Reshaping a minibinder against a phosphopantetheine-binding protein

The surface covered by this binder was a largely hydrophobic stretch of helix and loop, edged with acidic side chains. It belonged to a phosphopantetheine-binding protein from Enterobacterales, possibly a single domain of it. Every structure and binding outcome described here came from computer prediction, not from experiment.

Target sequence: MASVQNELEQWLVERVAAYCRLAPAEIEEDKNFSDYGMDSVFTLTMIGEIEDRYGLELDPTAIWDNPSVGQLRAFLETEISKNAA

The starting binder had 68 residues: SSEEEEIAKAELAELIELFMKNPPDDDDDKILLFYLKALKKRIKDPELLKVAERLERKIEKRIERRKQ

Structure prediction before any mutation:
Amino acid sequence: MASVQNELEQWLVERVAAYCRLAPAEIEEDKNFSDYGMDSVFTLTMIGEIEDRYGLELDPTAIWDNPSVGQLRAFLETEISKNAA
Amino acid sequence: SSEEEEIAKAELAELIELFMKNPPDDDDDKILLFYLKALKKRIKDPELLKVAERLERKIEKRIERRKQ
């Protein structure tokens, strides 16, 4: 059963899982990305995908400042809301 | 070779970490840009090259912001 929290969280889970070669079910909302072995190349890849998908310009430290799916989703929700105004 | 591409990926990862962790200093960013431009010539994987080009744009933008 798919999570109904929001499309952003589901998209983030799928992107992290794909890069780390994990099933989406293995991605935990509160687990630090570094615990999955994510490297800085993936980090900038994911920042770029977010920027392109939502028309944002993100500080490249955004993922290090918000290093879990839950934290990053919350941060991005505020950034997307600002850009939409 | 696969080994050469893995070395290039590791070098790119190091440059990304230096960019993301360092407070901006104009000389540091210019040095970083110099090494990144040289590294890009050795990257063959188009997906890895996209990442290198995004880093290049972010460095250039940070340098330009300091001029204002």
């Amino acid at each position: 059963m798919a999570s109904v929290q929001n499309e952003l969280e589901q998209w983030l889970v799928e992107r992290v899982a794909a890069y780390c070669r994990l099933a989406p079910a293995e991605i935990e909302e509160d687990k630090n990305f570094s615990d999955y072995g994510m490297d800085s190349v993936f980090t900038l890849t994911m920042i770029g995908e977010i920027e392109d998908r939502y028309g944002l310009e993100l500080d490249p430290t955004a993922i290090w400042d918000n290093p879990s799916v839950g934290q990053l989703r919350a941060f991005l929700e505020t950034e997307i809301s600002k850009n939409a105004a | 070779s696969s080994e050469e591409e893995e070395i290039a990926k590791a070098e790119l990862a190091e440059l990304i970490e230096l960019f993301m962790k360092n407070p901006p200093d104009d000389d540091d960013d210019k040095i970083l840009l110099f090494y990144l431009k040289a590294l890009k010539k050795r990257i063959k994987d188009p997906e890895l090259l996209k990442v290198a080009e995004r880093l290049e744009r972010k460095i250039e933008k940070r340098i330009e912001r300091r001029k204002q």

The binder met the target with its first and third helices. Helix 1 lay across the target's Ser40, Val41, Leu44, Pro60 and Trp64, while helix 3 also covered Leu44 and reached the acidic Glu51, Asp52 and Glu57. Each variant was compared with the parent sequence, meaning the best design up to that point. All substitutions were in the binder.

The first variant combined A13N, M20I and D25H. In helix 1, Ala13 had made a backbone hydrogen bond to the target's Ser40, and Met20 had rested against Thr43, Pro60, Thr61 and Trp64. Asp25, in a loop, had no lasting contact. Predicted binding was improved, and all three substitutions were carried forward. Asn13 hydrogen-bonded to the target's Asp39 and to the backbone of Ser40 and Val41, Ile20 kept the methionine's partners except Thr43, and His25 stayed clear. Nearby, the binder's Ile16 gained contact with Trp64. The asparagine's amide plausibly suited the exposed backbone at the start of a target helix, though no substitution was isolated.

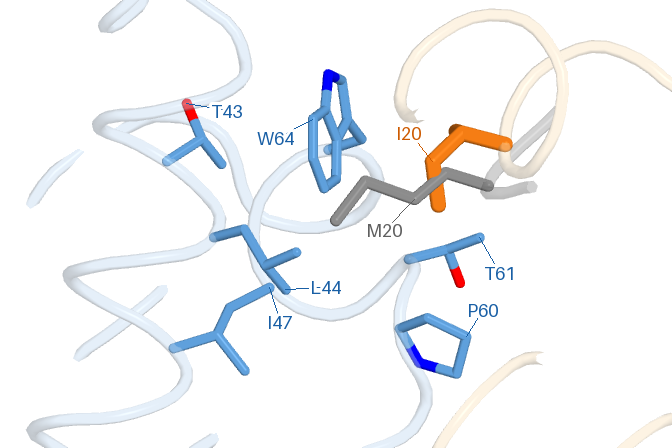
M20I beside the target's Thr43, Pro60, Thr61 and Trp64, with the old side chain in gray, the new one in orange and target residues in blue. The close-ups each come from a single predicted structure, whose polar contacts are dashed; the description keeps to bonds found in a majority of the models.

Next came N13L, I16V and R54E. Asn13 had supplied those hydrogen bonds, and Ile16 had nestled among the target's Ser40, Val41, Leu44 and Trp64. In helix 3, Arg54 had lain over Gly48 and formed salt bridges with Glu51 and Asp52. The modelled interaction got much weaker, and the parent stayed. No reliable bound arrangement emerged. Losing the amide, shrinking a hydrophobic side chain and aiming an acid at other acids could each have contributed.

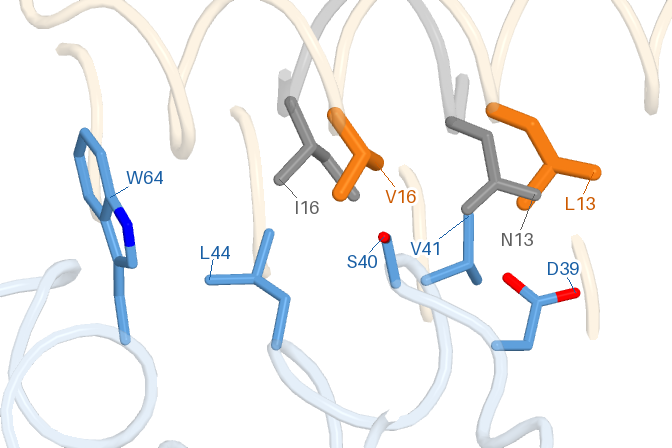
I16V and N13L near the target's Asp39, Ser40, Val41, Leu44 and Trp64.

I16M changed only the isoleucine lying between the target's Val41, Leu44 and Trp64. This variant was expected to be a far weaker binder and was dropped. It could not be placed on the target with any certainty. Methionine is hydrophobic too, but it is unbranched and flexible, which suggested that shape mattered here.

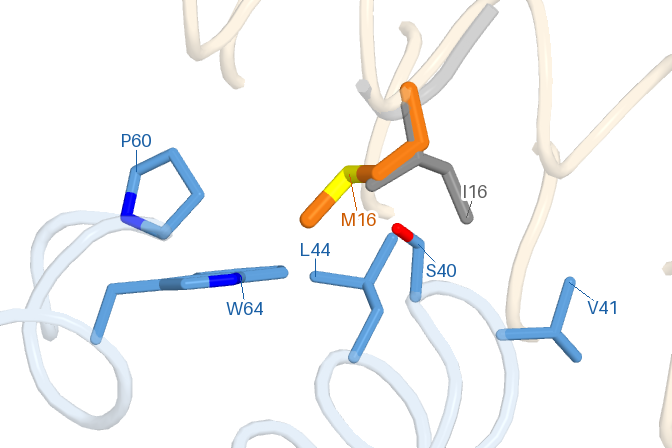
I16M among the target's Ser40, Val41, Leu44, Pro60 and Trp64.

Another variant paired I16L, at that same hydrophobic site, with R54Y, which replaced the arginine bridging the target's Glu51 and Asp52. Predicted binding was sharply reduced, so neither was kept. The position of the binder was again uncertain. Leucine branches differently from isoleucine and tyrosine cannot form salt bridges, but the two effects could not be separated.

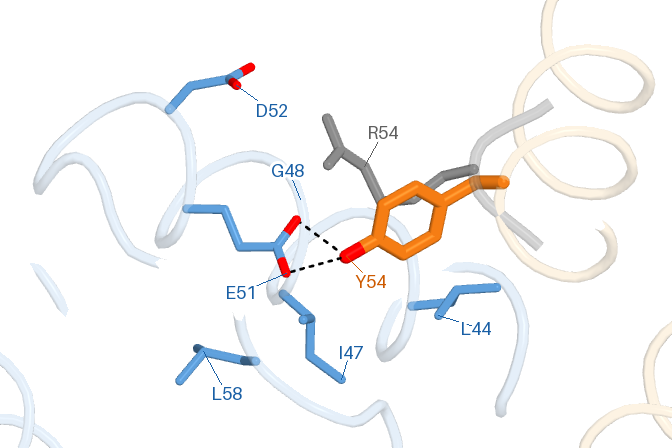
R54Y near the target's Leu44, Gly48, Glu51 and Asp52.

N13H and K61L then replaced the asparagine bonded to the target's Asp39, Ser40 and Val41, and a helix 3 lysine paired with Glu57. The modelled interaction got weaker, and the parent was retained. His13 hydrogen-bonded to Asp39 and Ser40 but lacked the asparagine's bonds to the backbone, while Leu61 only grazed Glu57. The binder's Glu17 also lost a hydrogen bond to Ser40. These missing polar links were a likely cause.

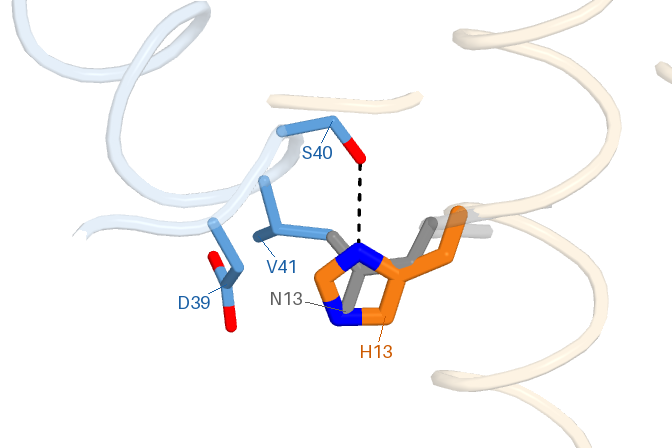
N13H beside the target's Asp39, Ser40 and Val41.

I16T put threonine in place of the isoleucine touching the target's Ser40, Val41, Leu44 and Trp64. The result was expected to be a much weaker binder and was set aside. Thr16 reached Ser40 and Trp64 but neither Val41 nor Leu44. Threonine branches like isoleucine, yet it was probably too short and too polar for this spot.

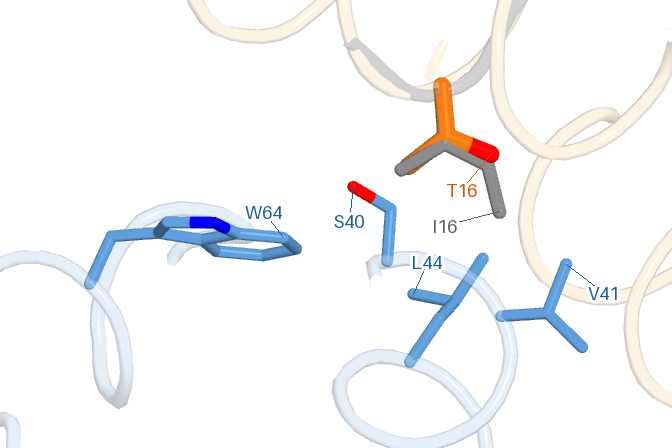
I16T with the target's Ser40, Val41, Leu44 and Trp64.

K9R altered a helix 1 lysine that had leaned on the target's Val41 and Phe42. Predicted binding was improved, and this became the parent sequence. Arg9 preserved those contacts and added a salt bridge to Asp39. The binder's Asn13 gave up its hydrogen bond to that aspartate but settled against Ser40. Arginine's long stem and broad charged tip apparently served the hydrophobic residues and the neighbouring acid at once.

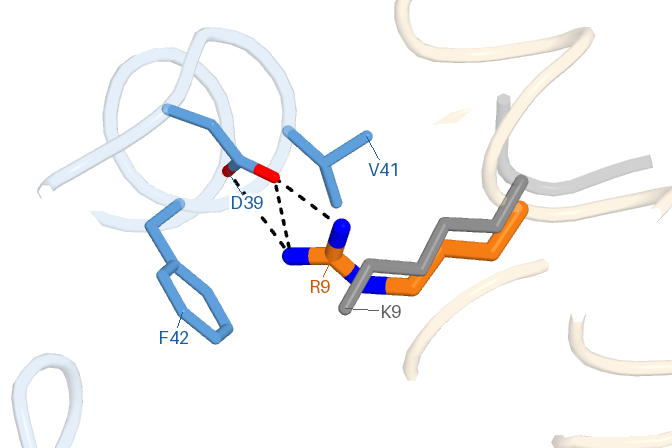
K9R beside the target's Asp39, Val41 and Phe42.

In helix 3, V51T and L55F were made together. Val51 had touched the target's Leu44 and Thr45, and Leu55 had touched Leu44. The modelled interaction got stronger, and both substitutions joined the parent. Thr51 stayed against Leu44 and hydrogen-bonded to Thr45, while Phe55 also met Leu44. The binder's Lys50 gained a salt bridge with Asp52, although its Lys58 left Leu44. Either the new polar links or the larger aromatic surface may have supplied the gain.

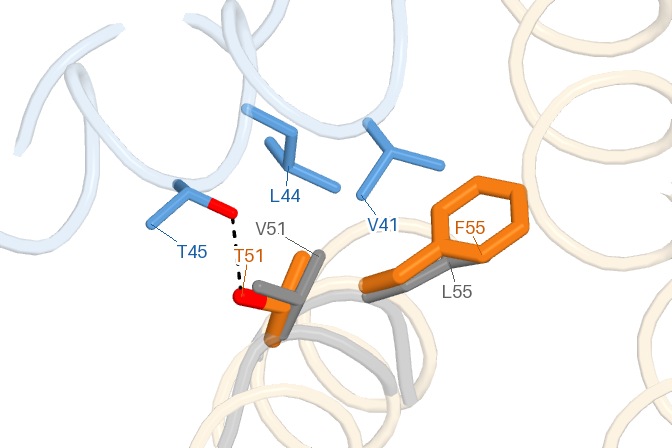
V51T and L55F near the target's Val41, Leu44 and Thr45.

The following variant carried F19L, F55L and K58R. Phe19 had rested on the target's Pro60, and Phe55 on Leu44. Lys58 had touched Pro60, paired with Glu51 and hydrogen-bonded to the backbone of the target's Leu58. This combination was expected to be a weaker binder and was not adopted. Leu55 and Arg58 kept their predecessors' partners, but Leu19 made no lasting contact, and Arg9 slipped off Phe42. New contacts elsewhere, including a salt bridge from the binder's Glu47 to the target's Arg15, did not compensate. Uncovering part of Pro60 was one possible cause.

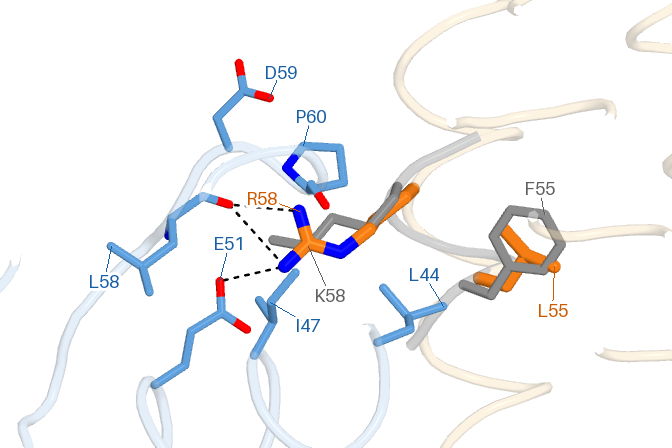
K58R and F55L near the target's Leu44, Glu51, Leu58 and Pro60.

E17D and I20V shortened a glutamate that by now only brushed the target's Ser40 and the isoleucine spanning Pro60, Thr61 and Trp64. Predicted binding was essentially unchanged, so the parent stood. Asp17 hydrogen-bonded to Ser40, while Val20 reached only Trp64. A small polar gain may have offset a loss of hydrophobic contact.

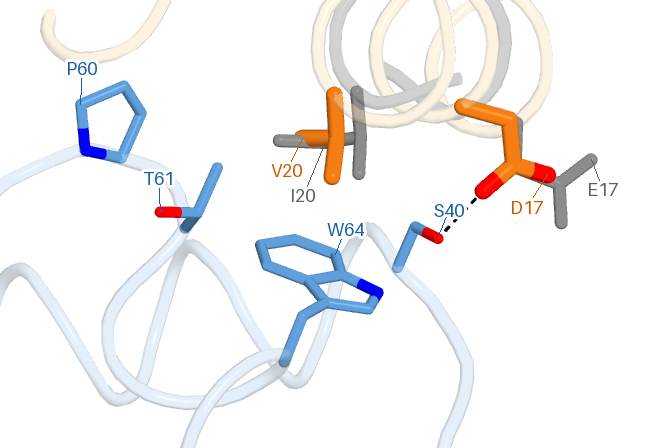
I20V and E17D near the target's Ser40, Pro60, Thr61 and Trp64.

I16T was then tried in the updated parent, where Ile16 still touched the target's Ser40, Val41, Leu44 and Trp64. The modelled interaction got far weaker, and isoleucine remained. This time threonine reached Leu44 as well as Ser40 and Trp64, but it still missed Val41. The repeated result supported a need for nonpolar bulk here.

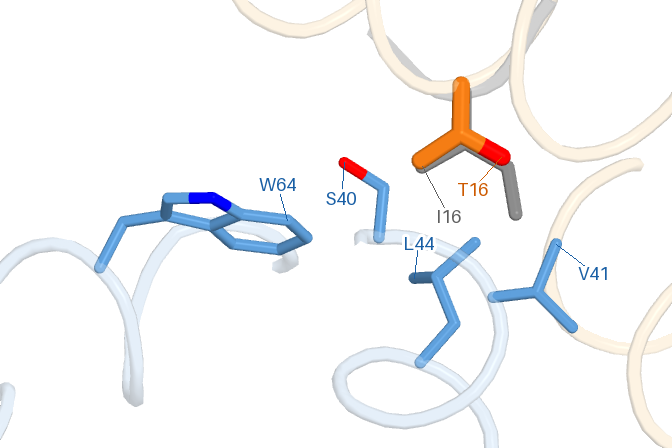
I16T among the target's Ser40, Val41, Leu44 and Trp64.

R9H was combined with K58R. Arg9 had engaged the target's Asp39, Val41 and Phe42, and Lys58 had engaged Glu51, Leu58 and Pro60. Predicted binding was greatly reduced, and the pair was discarded. His9 kept the hydrophobic contacts but offered Asp39 a hydrogen bond in place of a salt bridge. Arg58 kept the lysine's partners and added Leu44. Losing the charge at position 9 probably hurt, but the contacts hardly explained so large a drop.

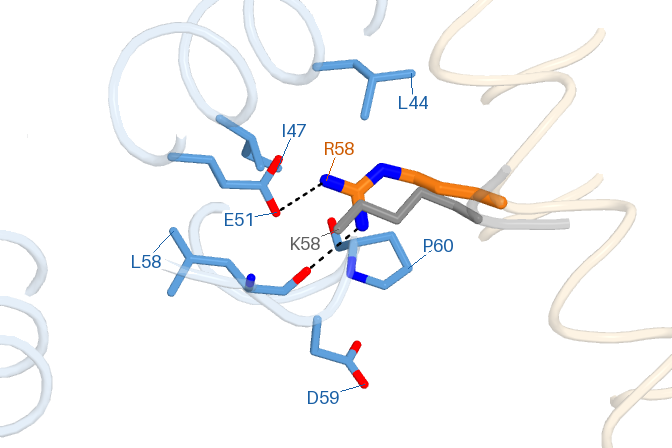
K58R near the target's Leu44, Glu51, Leu58 and Pro60.

L48W and K61H followed, both in helix 3. Leu48 had only skimmed the target's Val41, and Lys61 had formed the salt bridge with Glu57. This variant was expected to be a far weaker binder, leaving the parent in place. Trp48 made only glancing contact with Val41 and Phe42, and His61 had no stable partner. As with K61L, the broken salt bridge was a suspect, though the bulky tryptophan may also have been hard to accommodate.

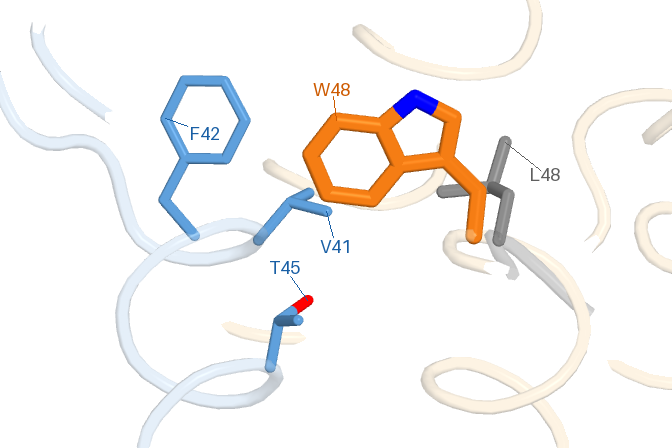
L48W near the target's Val41, Phe42 and Thr45.

On its own, I20T replaced the isoleucine lying across the target's Pro60, Thr61 and Trp64. The modelled interaction got weaker, and the substitution was not kept. Thr20 touched only Trp64, just as valine had. Its hydroxyl may have suited this patch less than valine's methyl, or Asp17 may have masked a similar cost in the valine variant.

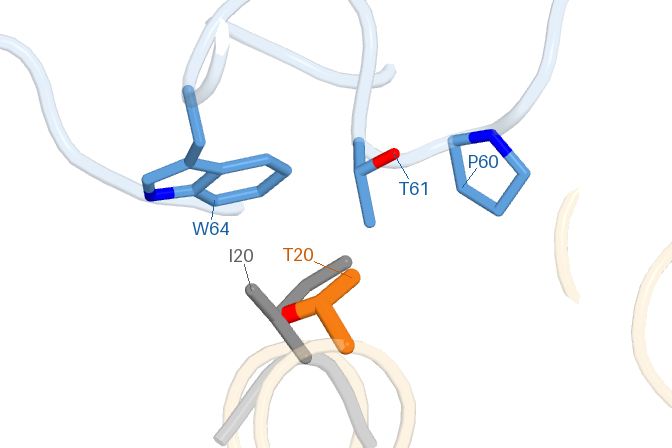
I20T beside the target's Pro60, Thr61 and Trp64.

R9L and I20M exchanged the arginine on the target's Asp39, Val41 and Phe42 and the isoleucine on Pro60, Thr61 and Trp64. Predicted binding was reduced, and the parent held. Met20 retained the isoleucine's partners, whereas Leu9 touched only Val41. The binder's Glu47 also came close to the target's like-charged Glu49. Asn13 recovered its hydrogen bond to Asp39, but that seemed a poor replacement for the salt bridge.

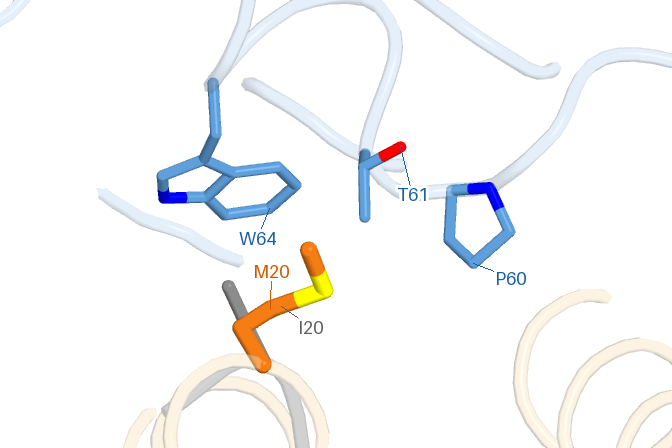
I20M beside the target's Pro60, Thr61 and Trp64.

R9M with I20V revisited the same arginine and isoleucine, with the same target partners at stake. The variant was expected to be a weaker binder and went no further. Met9 reached only Val41, Val20 only Trp64, and the binder's Lys50 lost its salt bridge to Asp52. Since valine had been tolerated alongside Asp17, the missing arginine was the likelier cause.

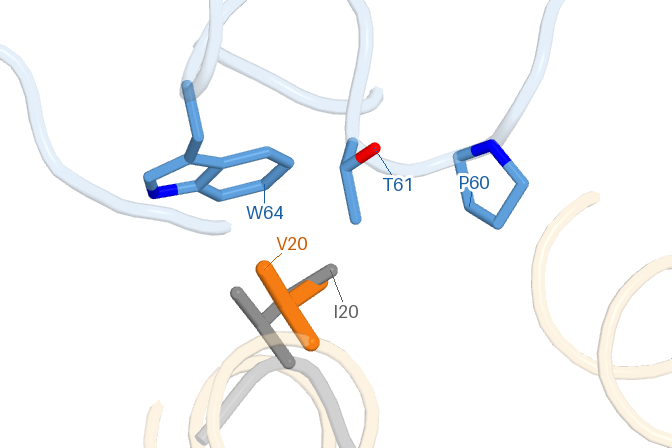
I20V beside the target's Pro60, Thr61 and Trp64.

R9F, N13S and I16L changed successive turns of helix 1. Arg9 had paired with the target's Asp39, Asn13 had bonded to the backbone of Ser40 and Val41, and Ile16 had touched Ser40, Val41, Leu44 and Trp64. The modelled interaction got weaker, and the parent was kept. Phe9 lay against Asp39, Val41 and Phe42 without a salt bridge, Ser13 bonded only to Asp39, and Leu16 missed Val41. Any of these losses could have mattered. The binder still had a defined position, hinting that R54Y had contributed to the larger drop seen earlier with I16L.

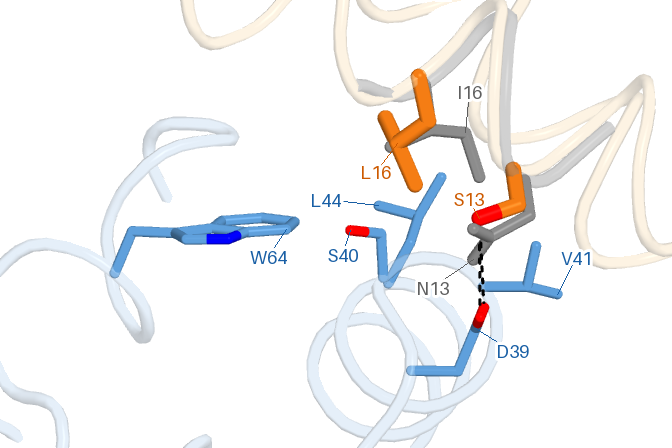
I16L and N13S near the target's Asp39, Ser40, Val41, Leu44 and Trp64.

The best design overall carried K9R, A13N, M20I, D25H, V51T and L55F. It was expected to be a far stronger binder than the starting design, and its interface was modelled with confidence.

Final sequence: SSEEEEIARAELNELIELFIKNPPHDDDDKILLFYLKALKKRIKDPELLKTAERFERKIEKRIERRKQ

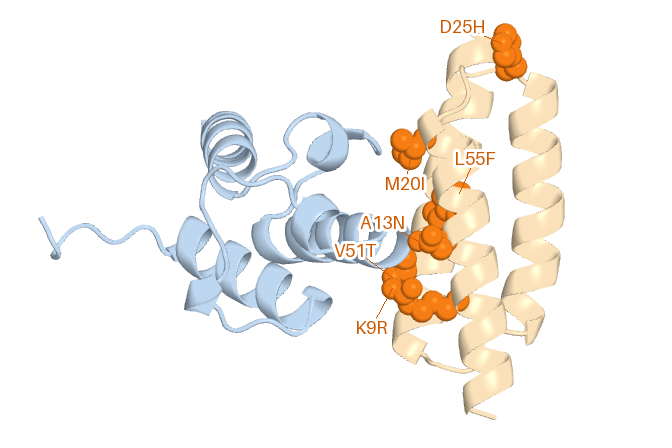
The final complex, with the target in pale blue, the binder in pale orange and side chains that differ from the start as orange spheres.

For this target, the predictions favored a closely fitted hydrophobic centre with polar and positive residues around it. Isoleucine at binder position 16, against the target's Val41, Leu44 and Trp64, was the clearest preference, since every variant that replaced it lost predicted binding. Position 20 suited a nonpolar side chain over Pro60, Thr61 and Trp64. Arginine was favored at 9, where it met both Asp39 and the hydrophobic Val41 and Phe42. With less certainty, because they were only changed in combination, the predictions also favored asparagine at 13 for the backbone of Ser40 and Val41, phenylalanine at 19 over Pro60, and threonine at 51 with phenylalanine at 55 around Leu44 and Thr45.

Along helix 3, the favored design kept Lys50, Arg54, Lys58 and Lys61 facing the target's Glu51, Asp52 and Glu57. The predictions argued against threonine at 16 or 20, methionine at 16, and uncharged residues at 9. More tentatively, they also argued against tryptophan at 48, arginine at 58, and giving up the positive charge at 54 or 61.